Biochemist: The target is a ketosteroid isomerase homolog from Enterobacteriaceae, possibly shown as just one domain. The binder is a 69-residue minibinder.
Target: MKITSFSRWFIMSGVLLLLISTTPSAQANPKDETDVAAREQAWSHAWVAGDLSALESLHNPDYFAINNIGQFTSRKQVIDDVRAGLFRYTSMLHKNVQIRIYGQTAVVNGLTINQGHRGSRDVSGQFAYTRVYLKNDGIWRAVLSQYTRIPATATNQ
Starting binder: MDDDFDDDDDDDDDERQQRAIQRMVEMLWDIMQKDGKGEGKSEEELQKTLQRIYELVMKRIEEARRRRG

Backbone model:
Amino acid sequence: MKITSFSRWFIMSGVLLLLISTTPSAQANPKDETDVAAREQAWSHAWVAGDLSALESLHNPDYFAINNIGQFTSRKQVIDDVRAGLFRYTSMLHKNVQIRIYGQTAVVNGLTINQGHRGSRDVSGQFAYTRVYLKNDGIWRAVLSQYTRIPATATNQ
Amino acid sequence: MDDDFDDDDDDDDDERQQRAIQRMVEMLWDIMQKDGKGEGKSEEELQKTLQRIYELVMKRIEEARRRRG
């Protein structure tokens, strides 16, 4: 009776396949949150340093932003203004950062406390923000930033 | 202290923001379809992700409005 040898072959093959497939993509993906957190730190650092190359790397070609009054800014507008020396933050502090991973899409929510200028306009303030990243070729780049201003509790000075 | 205000009406800013969010959804959908097509994701999965983005954006807006008083 040779059925037992055949059955053992199937069982060994099944166990071997399970062992070989113990590296699911989920394990390769557990660092996605860490990677996106690093992109957020690079974001604030690049803005404060005025690092054009880093800013270009952080922004997806299709990136757009929506400011606190609903105005849209494209990647081109942002990068052009930084290149011209017109758009700069002197400080940018992210707080209460929450990162949610949905496959190759990441959604970041947080608070940002900014000091900066765009041209002669002071763009300083505290904002609630949402940023969306897409992962392509292993790299997370922002496709959206949306801001809502949180007025200071202090009086206007 | 006068101009603090931008004198913008908060209601007007909120309406402008709401219209911007609708446009945001359209623009994100186009981007995500192009990107997801290259990644082999189903349209249903992309729609679920877009809905979650919308909900999270709206939640942040509502939280910020509460802090305005």
Where do they meet?

Structural biologist: Mostly on target strands, with a few loop residues at the edges. The binder lays two helices there. In helix 1, Ala20, Arg23, Met24, Met27, Leu28 and Ile31 cover a greasy patch around the target's Phe64, Phe72 and Leu144, while Lys34 pairs with the target's Asp62 and Asp35 hydrogen-bonds to its Asn136. In helix 2, Arg52, Ile53, Leu56, Val57, Arg60, Ile61 and Ala64 run along target residues such as Tyr102, Val107, Thr130, Gln146 and Thr148. Structures and effects alike are computed, so treat everything here as likely but unverified.

Biochemist: Start with V57S. Val57, in helix 2, rests against the target's Thr130 and Gln146. What does serine do there?

Structural biologist: The variant is expected to be a much weaker binder, so the parent stays. Ser57 only grazes Thr130 and Gln146, the pose moves, and the binder's Leu56 loses the target's Arg100 and Val107. Serine is smaller and more polar than valine, which probably leaves this spot poorly filled.

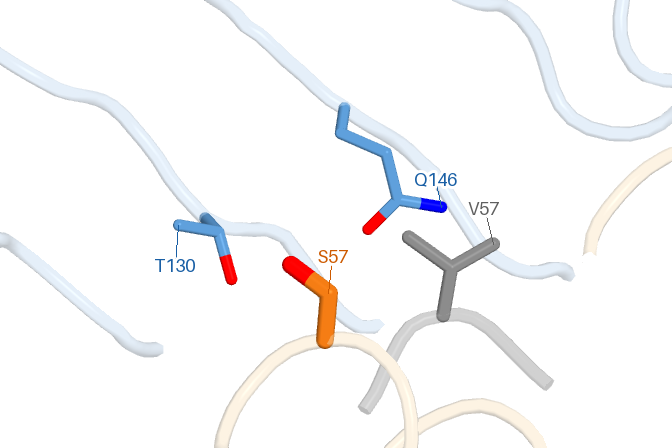
Close-up of V57S, with the old side chain in gray, the new one in orange and the target's Thr130 and Gln146 in blue. Only one of the repeated predictions is pictured each time, with dashes for its possible hydrogen bonds; the text counts only contacts that most of the models share.

Biochemist: Next, M24I in helix 1. Met24 touches the target's Phe64, Ile66 and Leu144.

Structural biologist: This replacement is predicted to diminish binding severely, and the parent is kept. The model finds no placement it trusts, so there are no new contacts to read. Isoleucine is also nonpolar, so greasiness alone can't be the issue; its shorter, branched shape may suit the patch less well than methionine's long, flexible chain.

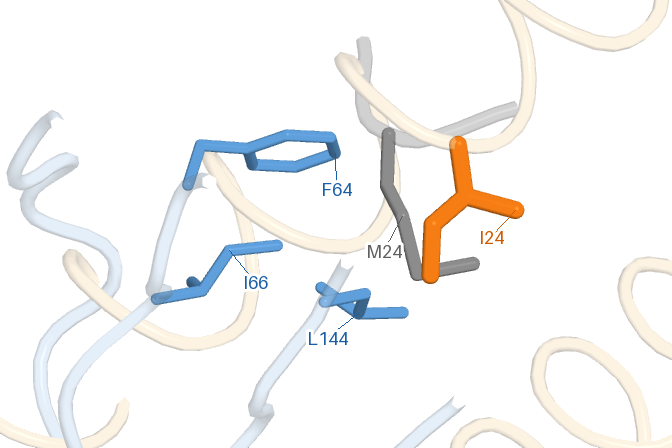
Close-up of M24I, laid onto the earlier design's pose, with the target's Phe64, Ile66 and Leu144.

Biochemist: And R52P? Arg52 is in helix 2, against the target's Tyr102.

Structural biologist: By the score, the variant is far inferior to the parent, which remains in place. Pro52 still meets Tyr102, but the pose shifts: the binder's Lys41 leaves the target's Gln104, and Arg60 loses both Asn109 and its hydrogen bond to the backbone of Gly110. Proline fits poorly inside a helix, so a disturbed helix 2 is the likely cause.

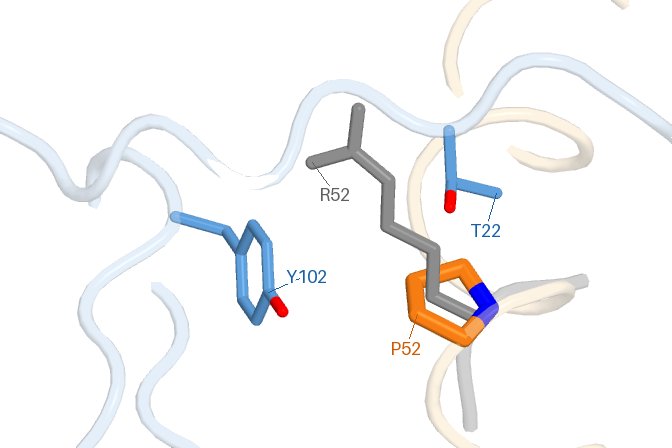
Close-up of R52P, the old binder laid onto the new pose, with the target's Thr22 and Tyr102.

Biochemist: What about D6N? Asp6 lies in the loop before helix 1 and has no lasting contact with the target.

Structural biologist: Predicted binding is essentially unchanged, and the parent is not replaced. Asn6 makes no lasting contact either. Removing one negative charge out here seems to matter little.

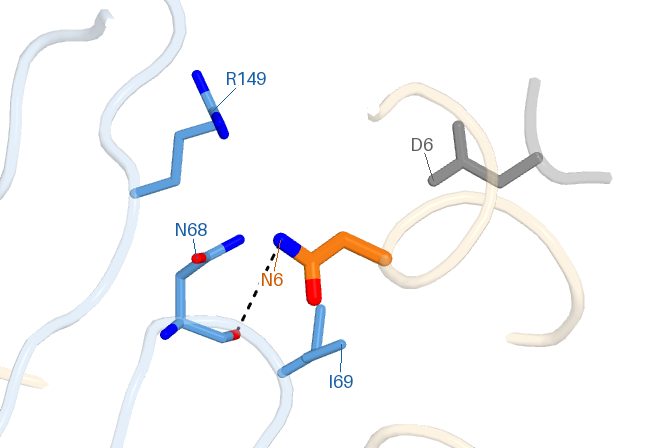
Close-up of D6N, the old binder laid onto the new pose, with the target's Asn68, Ile69 and Arg149.

Biochemist: Now R16E, near the start of helix 1, where Arg16 just grazes the target's Ile69.

Structural biologist: The replacement is predicted to be very harmful, so the parent stands. Glu16 grazes Ile69 and Gly70, and the shifted pose even gains contacts elsewhere, such as the binder's Leu28 on the target's Val143 and Ile53 on Val107. The side chain's charge is reversed, but the contacts don't explain so large a drop.

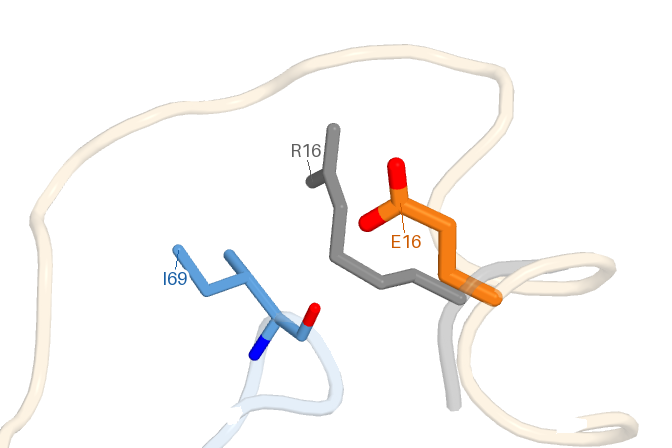
Close-up of R16E, the old binder laid onto the new pose, with the target's Ile69.

Biochemist: Then a pair in helix 1: R16G with M27W. Arg16 grazes the target's Ile69, and Met27 sits on its Phe64 and Phe72.

Structural biologist: Predicted binding is greatly reduced, and the parent is retained. No dependable pose emerges. Glycine may loosen the helix and tryptophan is much bulkier than methionine, but the pair can't say which replacement does the damage.

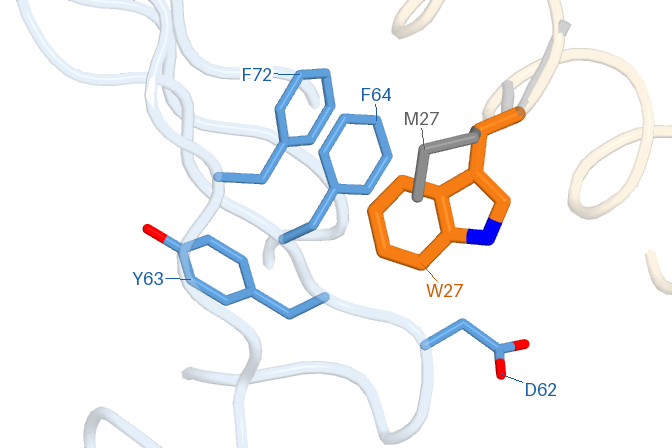
Close-up of M27W, laid onto the earlier design's pose, with the target's Asp62, Tyr63, Phe64 and Phe72.

Biochemist: Another pair, both in helix 2: K48V with R60K. Lys48 has no lasting target contact; Arg60 lies against the target's Asn109 and hydrogen-bonds to the backbone of Gly110.

Structural biologist: This variant is expected to be a stronger binder, and it becomes the new parent, carrying both replacements. Val48 still touches nothing on the target. Lys60 now rests against Asn109, Gly110 and Ala128, in a shifted pose. Lysine keeps the positive charge on a slimmer end group, which may help it settle there, but the gain can't be assigned to either replacement.

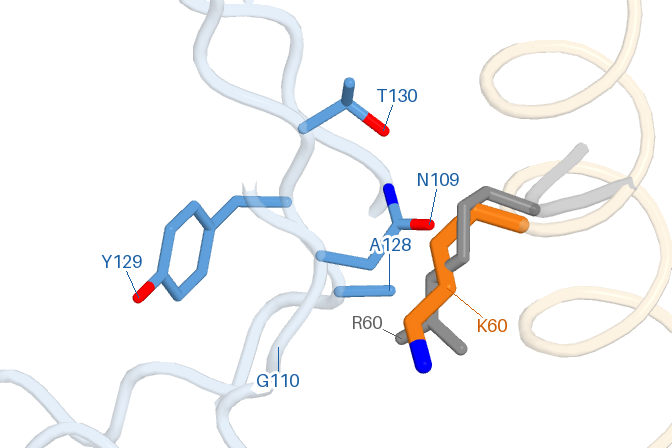
Close-up of R60K, the old binder laid onto the new pose, with the target's Asn109, Gly110, Ala128, Tyr129 and Thr130.

Biochemist: On that parent, Q17F with A64Y. Gln17, in helix 1, grazes the target's Gln146; Ala64, in helix 2, sits against its Thr148.

Structural biologist: The pair is predicted to be a far weaker binder, so the parent holds. The model can't place it reliably. Both replacements put a large aromatic ring where a smaller side chain was, and crowding is a reasonable suspicion, though not one that can be pinned on either position.

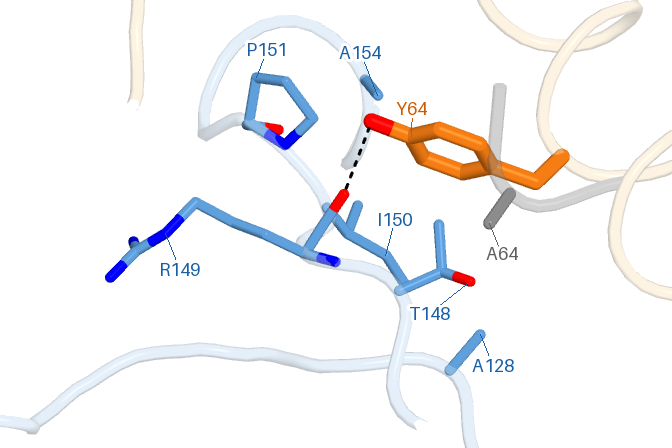
Close-up of A64Y with the target's Ala128, Thr148, Arg149, Ile150, Pro151 and Ala154.

Biochemist: L56F, alone, in helix 2? Leu56 touches the target's Arg100 and Val107.

Structural biologist: It is predicted to diminish binding strongly, and the parent is unchanged. Again there is no trustworthy pose. Phenylalanine is nonpolar too, but larger and rigidly flat, so the space here probably suits leucine's size better.

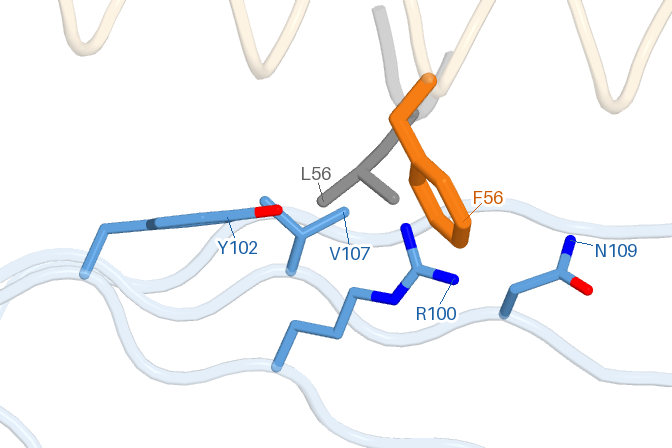
Close-up of L56F with the target's Arg100, Tyr102, Val107 and Asn109.

Biochemist: M27R puts a charge in helix 1, where Met27 covers the target's Phe64 and Phe72.

Structural biologist: The replacement is predicted to be harmless, but no better, so the parent keeps Met27. Arg27 still covers both phenylalanines, though the binder's Ala20 loses Phe72. Arginine is long and flexible like methionine, which may be why it can stand in.

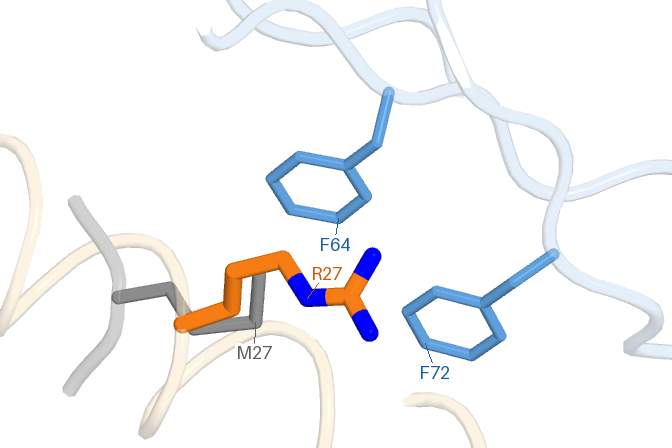
Close-up of M27R with the target's Phe64 and Phe72.

Biochemist: How about Q22L with V57Y? Gln22, in helix 1, has no lasting target contact, while Val57, in helix 2, touches the target's Thr130 and Gln146.

Structural biologist: By the score this variant is vastly inferior, and the parent stays. No pose can be relied on. Tyrosine is much larger than valine and may not fit against Thr130 and Gln146, but with Q22L alongside, that remains a guess.

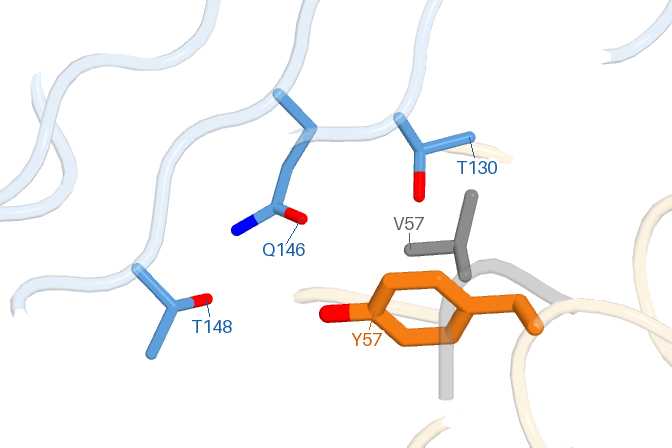
Close-up of V57Y with the target's Thr130, Gln146 and Thr148.

Biochemist: D3N with K34Q? Asp3 is in the leading loop and Lys34 in helix 1. Neither has a lasting target contact in the current parent, though Lys34 paired with the target's Asp62 in the starting model.

Structural biologist: Predicted binding is reduced, plainly but not drastically, so the parent is kept. Asn3 and Gln34 make no lasting contacts either. Glutamine has no charge to offer Asp62, which may count against it, but the contacts don't settle the matter and the two replacements can't be separated.

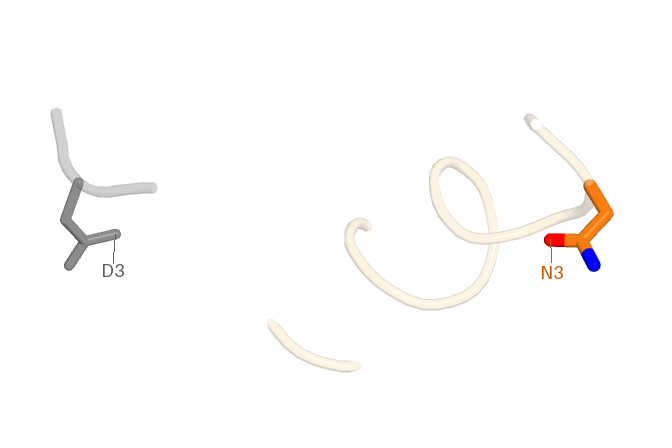
Close-up of D3N, the old binder laid onto the new pose, with no target residue near enough to be drawn.

Biochemist: R23W with Q47I? Arg23, in helix 1, lies against the target's Phe72; Gln47, in helix 2, grazes its Trp9.

Structural biologist: The variant is predicted to be much the weaker binder, and the parent remains. Yet Trp23 still meets Phe72, Ile47 grazes Phe10, and the binder gains contacts near the target's start, including Leu50 on Phe6. The contacts don't account for the loss; they do show that more touching need not mean better predicted binding.

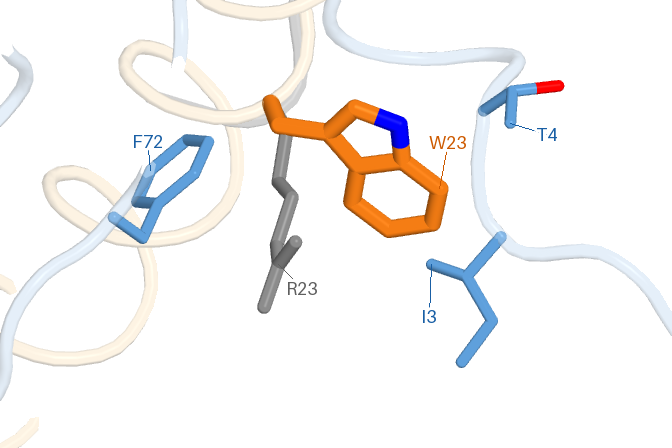
Close-up of R23W with the target's Ile3, Thr4 and Phe72.

Biochemist: L28D with V48I? Leu28, in helix 1, sits on the target's Phe64 and Leu144; Val48, in helix 2, has no lasting contact.

Structural biologist: Together they are predicted to be very harmful, so the parent is not displaced. The model offers no credible pose. Aspartate would bring a negative charge to a greasy patch, which makes it the likelier culprit, although V48I is not ruled out.

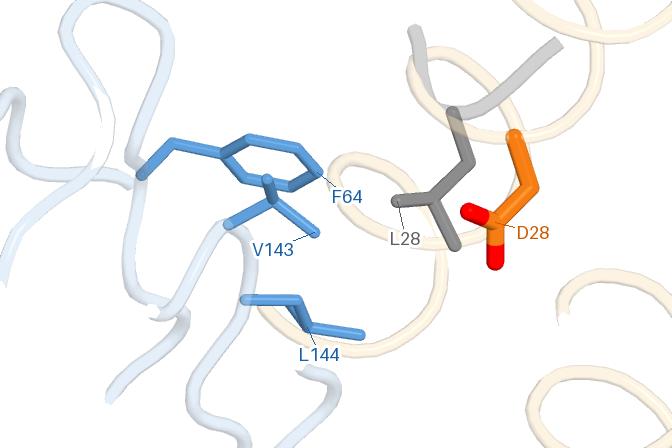
Close-up of L28D, laid onto the earlier design's pose, with the target's Phe64, Val143 and Leu144.

Biochemist: D3L with I61T? Asp3, in the leading loop, has no lasting contact, and Ile61, in helix 2, touches the target's Gln146.

Structural biologist: Predicted binding is about the same, and the parent stays as it was. The contacts change a good deal: Leu3 reaches the target's Trp47, Phe87 and Tyr89, with a hydrogen bond from its own backbone to Tyr89, and Thr61 hydrogen-bonds to Thr148. The loss of Ile61's greasy contact may be offset by these gains, but the pair hides the separate effects.

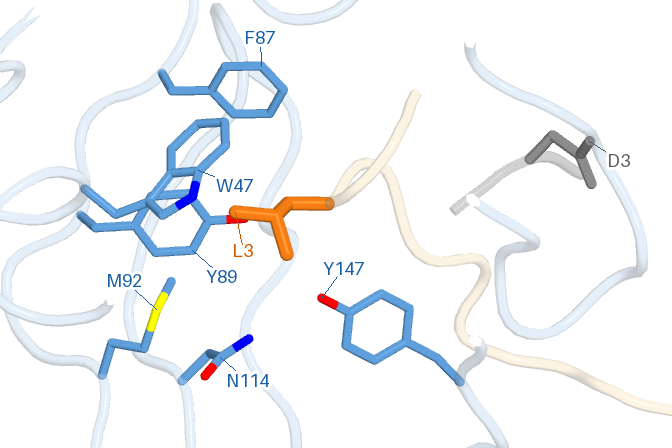
Close-up of D3L, the old binder laid onto the new pose, with the target's Trp47, Phe87, Tyr89, Met92, Asn114 and Tyr147.

Biochemist: V57S returns, now with I61V, both in helix 2. Val57 touches the target's Thr130 and Gln146; Ile61 touches Gln146.

Structural biologist: This pair is expected to be a weaker binder than the parent, which is retained. Ser57 hydrogen-bonds to Thr130, but Val61 only grazes Gln146 and Thr148. As the pose shifts, the binder's Leu56 loses Val107, Lys60 loses Asn109 and Ala64 loses Thr148. Both new side chains are smaller, so thinner packing is a plausible reason, shared between them.

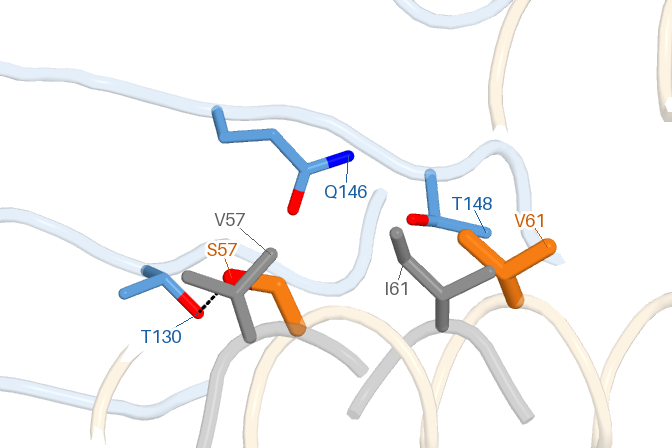
Close-up of V57S and I61V with the target's Thr130, Gln146 and Thr148.

Biochemist: And M32L? Met32, in helix 1, grazes the target's Thr105.

Structural biologist: The replacement is predicted to be helpful, and it joins K48V and R60K in a new parent. Leu32 grazes Leu134 as well as Thr105, and after a shift in pose the binder's Leu56 also reaches the target's Tyr102. Since M32L is the only change, the predicted gain belongs to it; a compact, nonpolar side chain may suit this edge, though the direct contacts are slight.

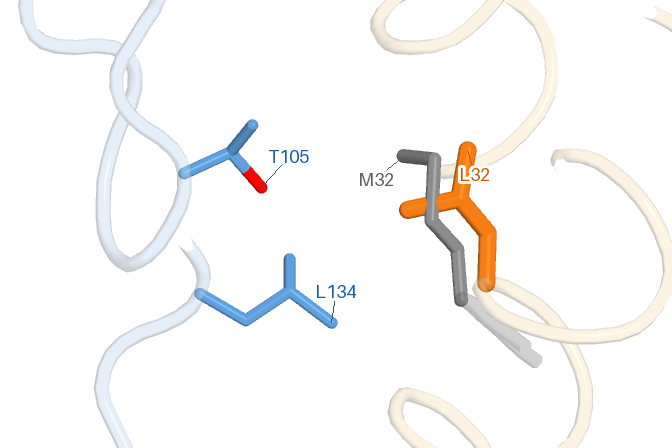
Close-up of M32L with the target's Thr105 and Leu134.

Biochemist: Which design comes out on top?

Structural biologist: The one carrying K48V, R60K and M32L, which is predicted to bind better than the starting design.
Final binder: MDDDFDDDDDDDDDERQQRAIQRMVEMLWDILQKDGKGEGKSEEELQVTLQRIYELVMKKIEEARRRRG

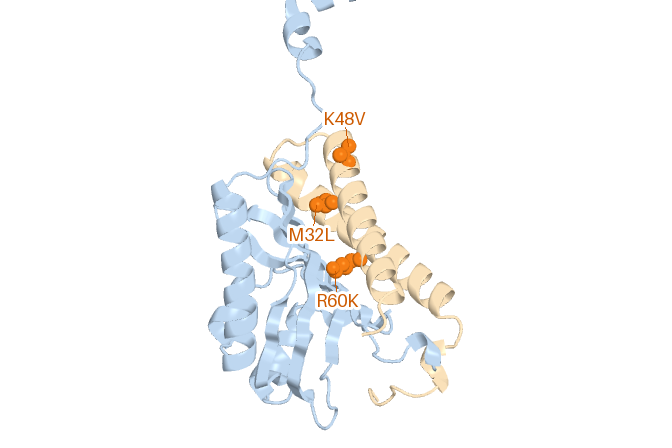
The whole final complex, target in pale blue and binder in pale orange, with the side chains that differ from the start as orange spheres.

Biochemist: So what does this target want from a binder?

Structural biologist: The predictions favor two helices that keep nonpolar side chains of the right size on the strands. In helix 1, Met24, Met27 and Leu28 cover the target's Phe64, Phe72 and Leu144. Position 24 favors methionine over isoleucine; position 27 also accepts arginine, so length may matter more than greasiness there; and a negative charge at 28 looks risky, though it was only modelled alongside another change. Leucine is favored at 32.

In helix 2, Leu56 meets the target's Arg100, Tyr102 and Val107, and phenylalanine is a poor substitute. Val57 fills the space by Thr130 and Gln146, where serine is too small or too polar and tyrosine is suspect. Position 61 seems more forgiving, since threonine appears in a variant that holds level. Ala64 is probably best kept small, and Lys60 suits the stretch around Asn109 and Gly110, but both views rest on paired changes.

Among polar contacts, Lys34 beside the target's Asp62 and Asp35 beside its Asn136 are worth keeping, though neither is tested alone. Avoid proline at 52 within helix 2 and glutamate at 16, even though the contacts don't explain the latter. Finally, judge a change by more than the contacts it adds: several variants gain some and are still predicted to bind less well.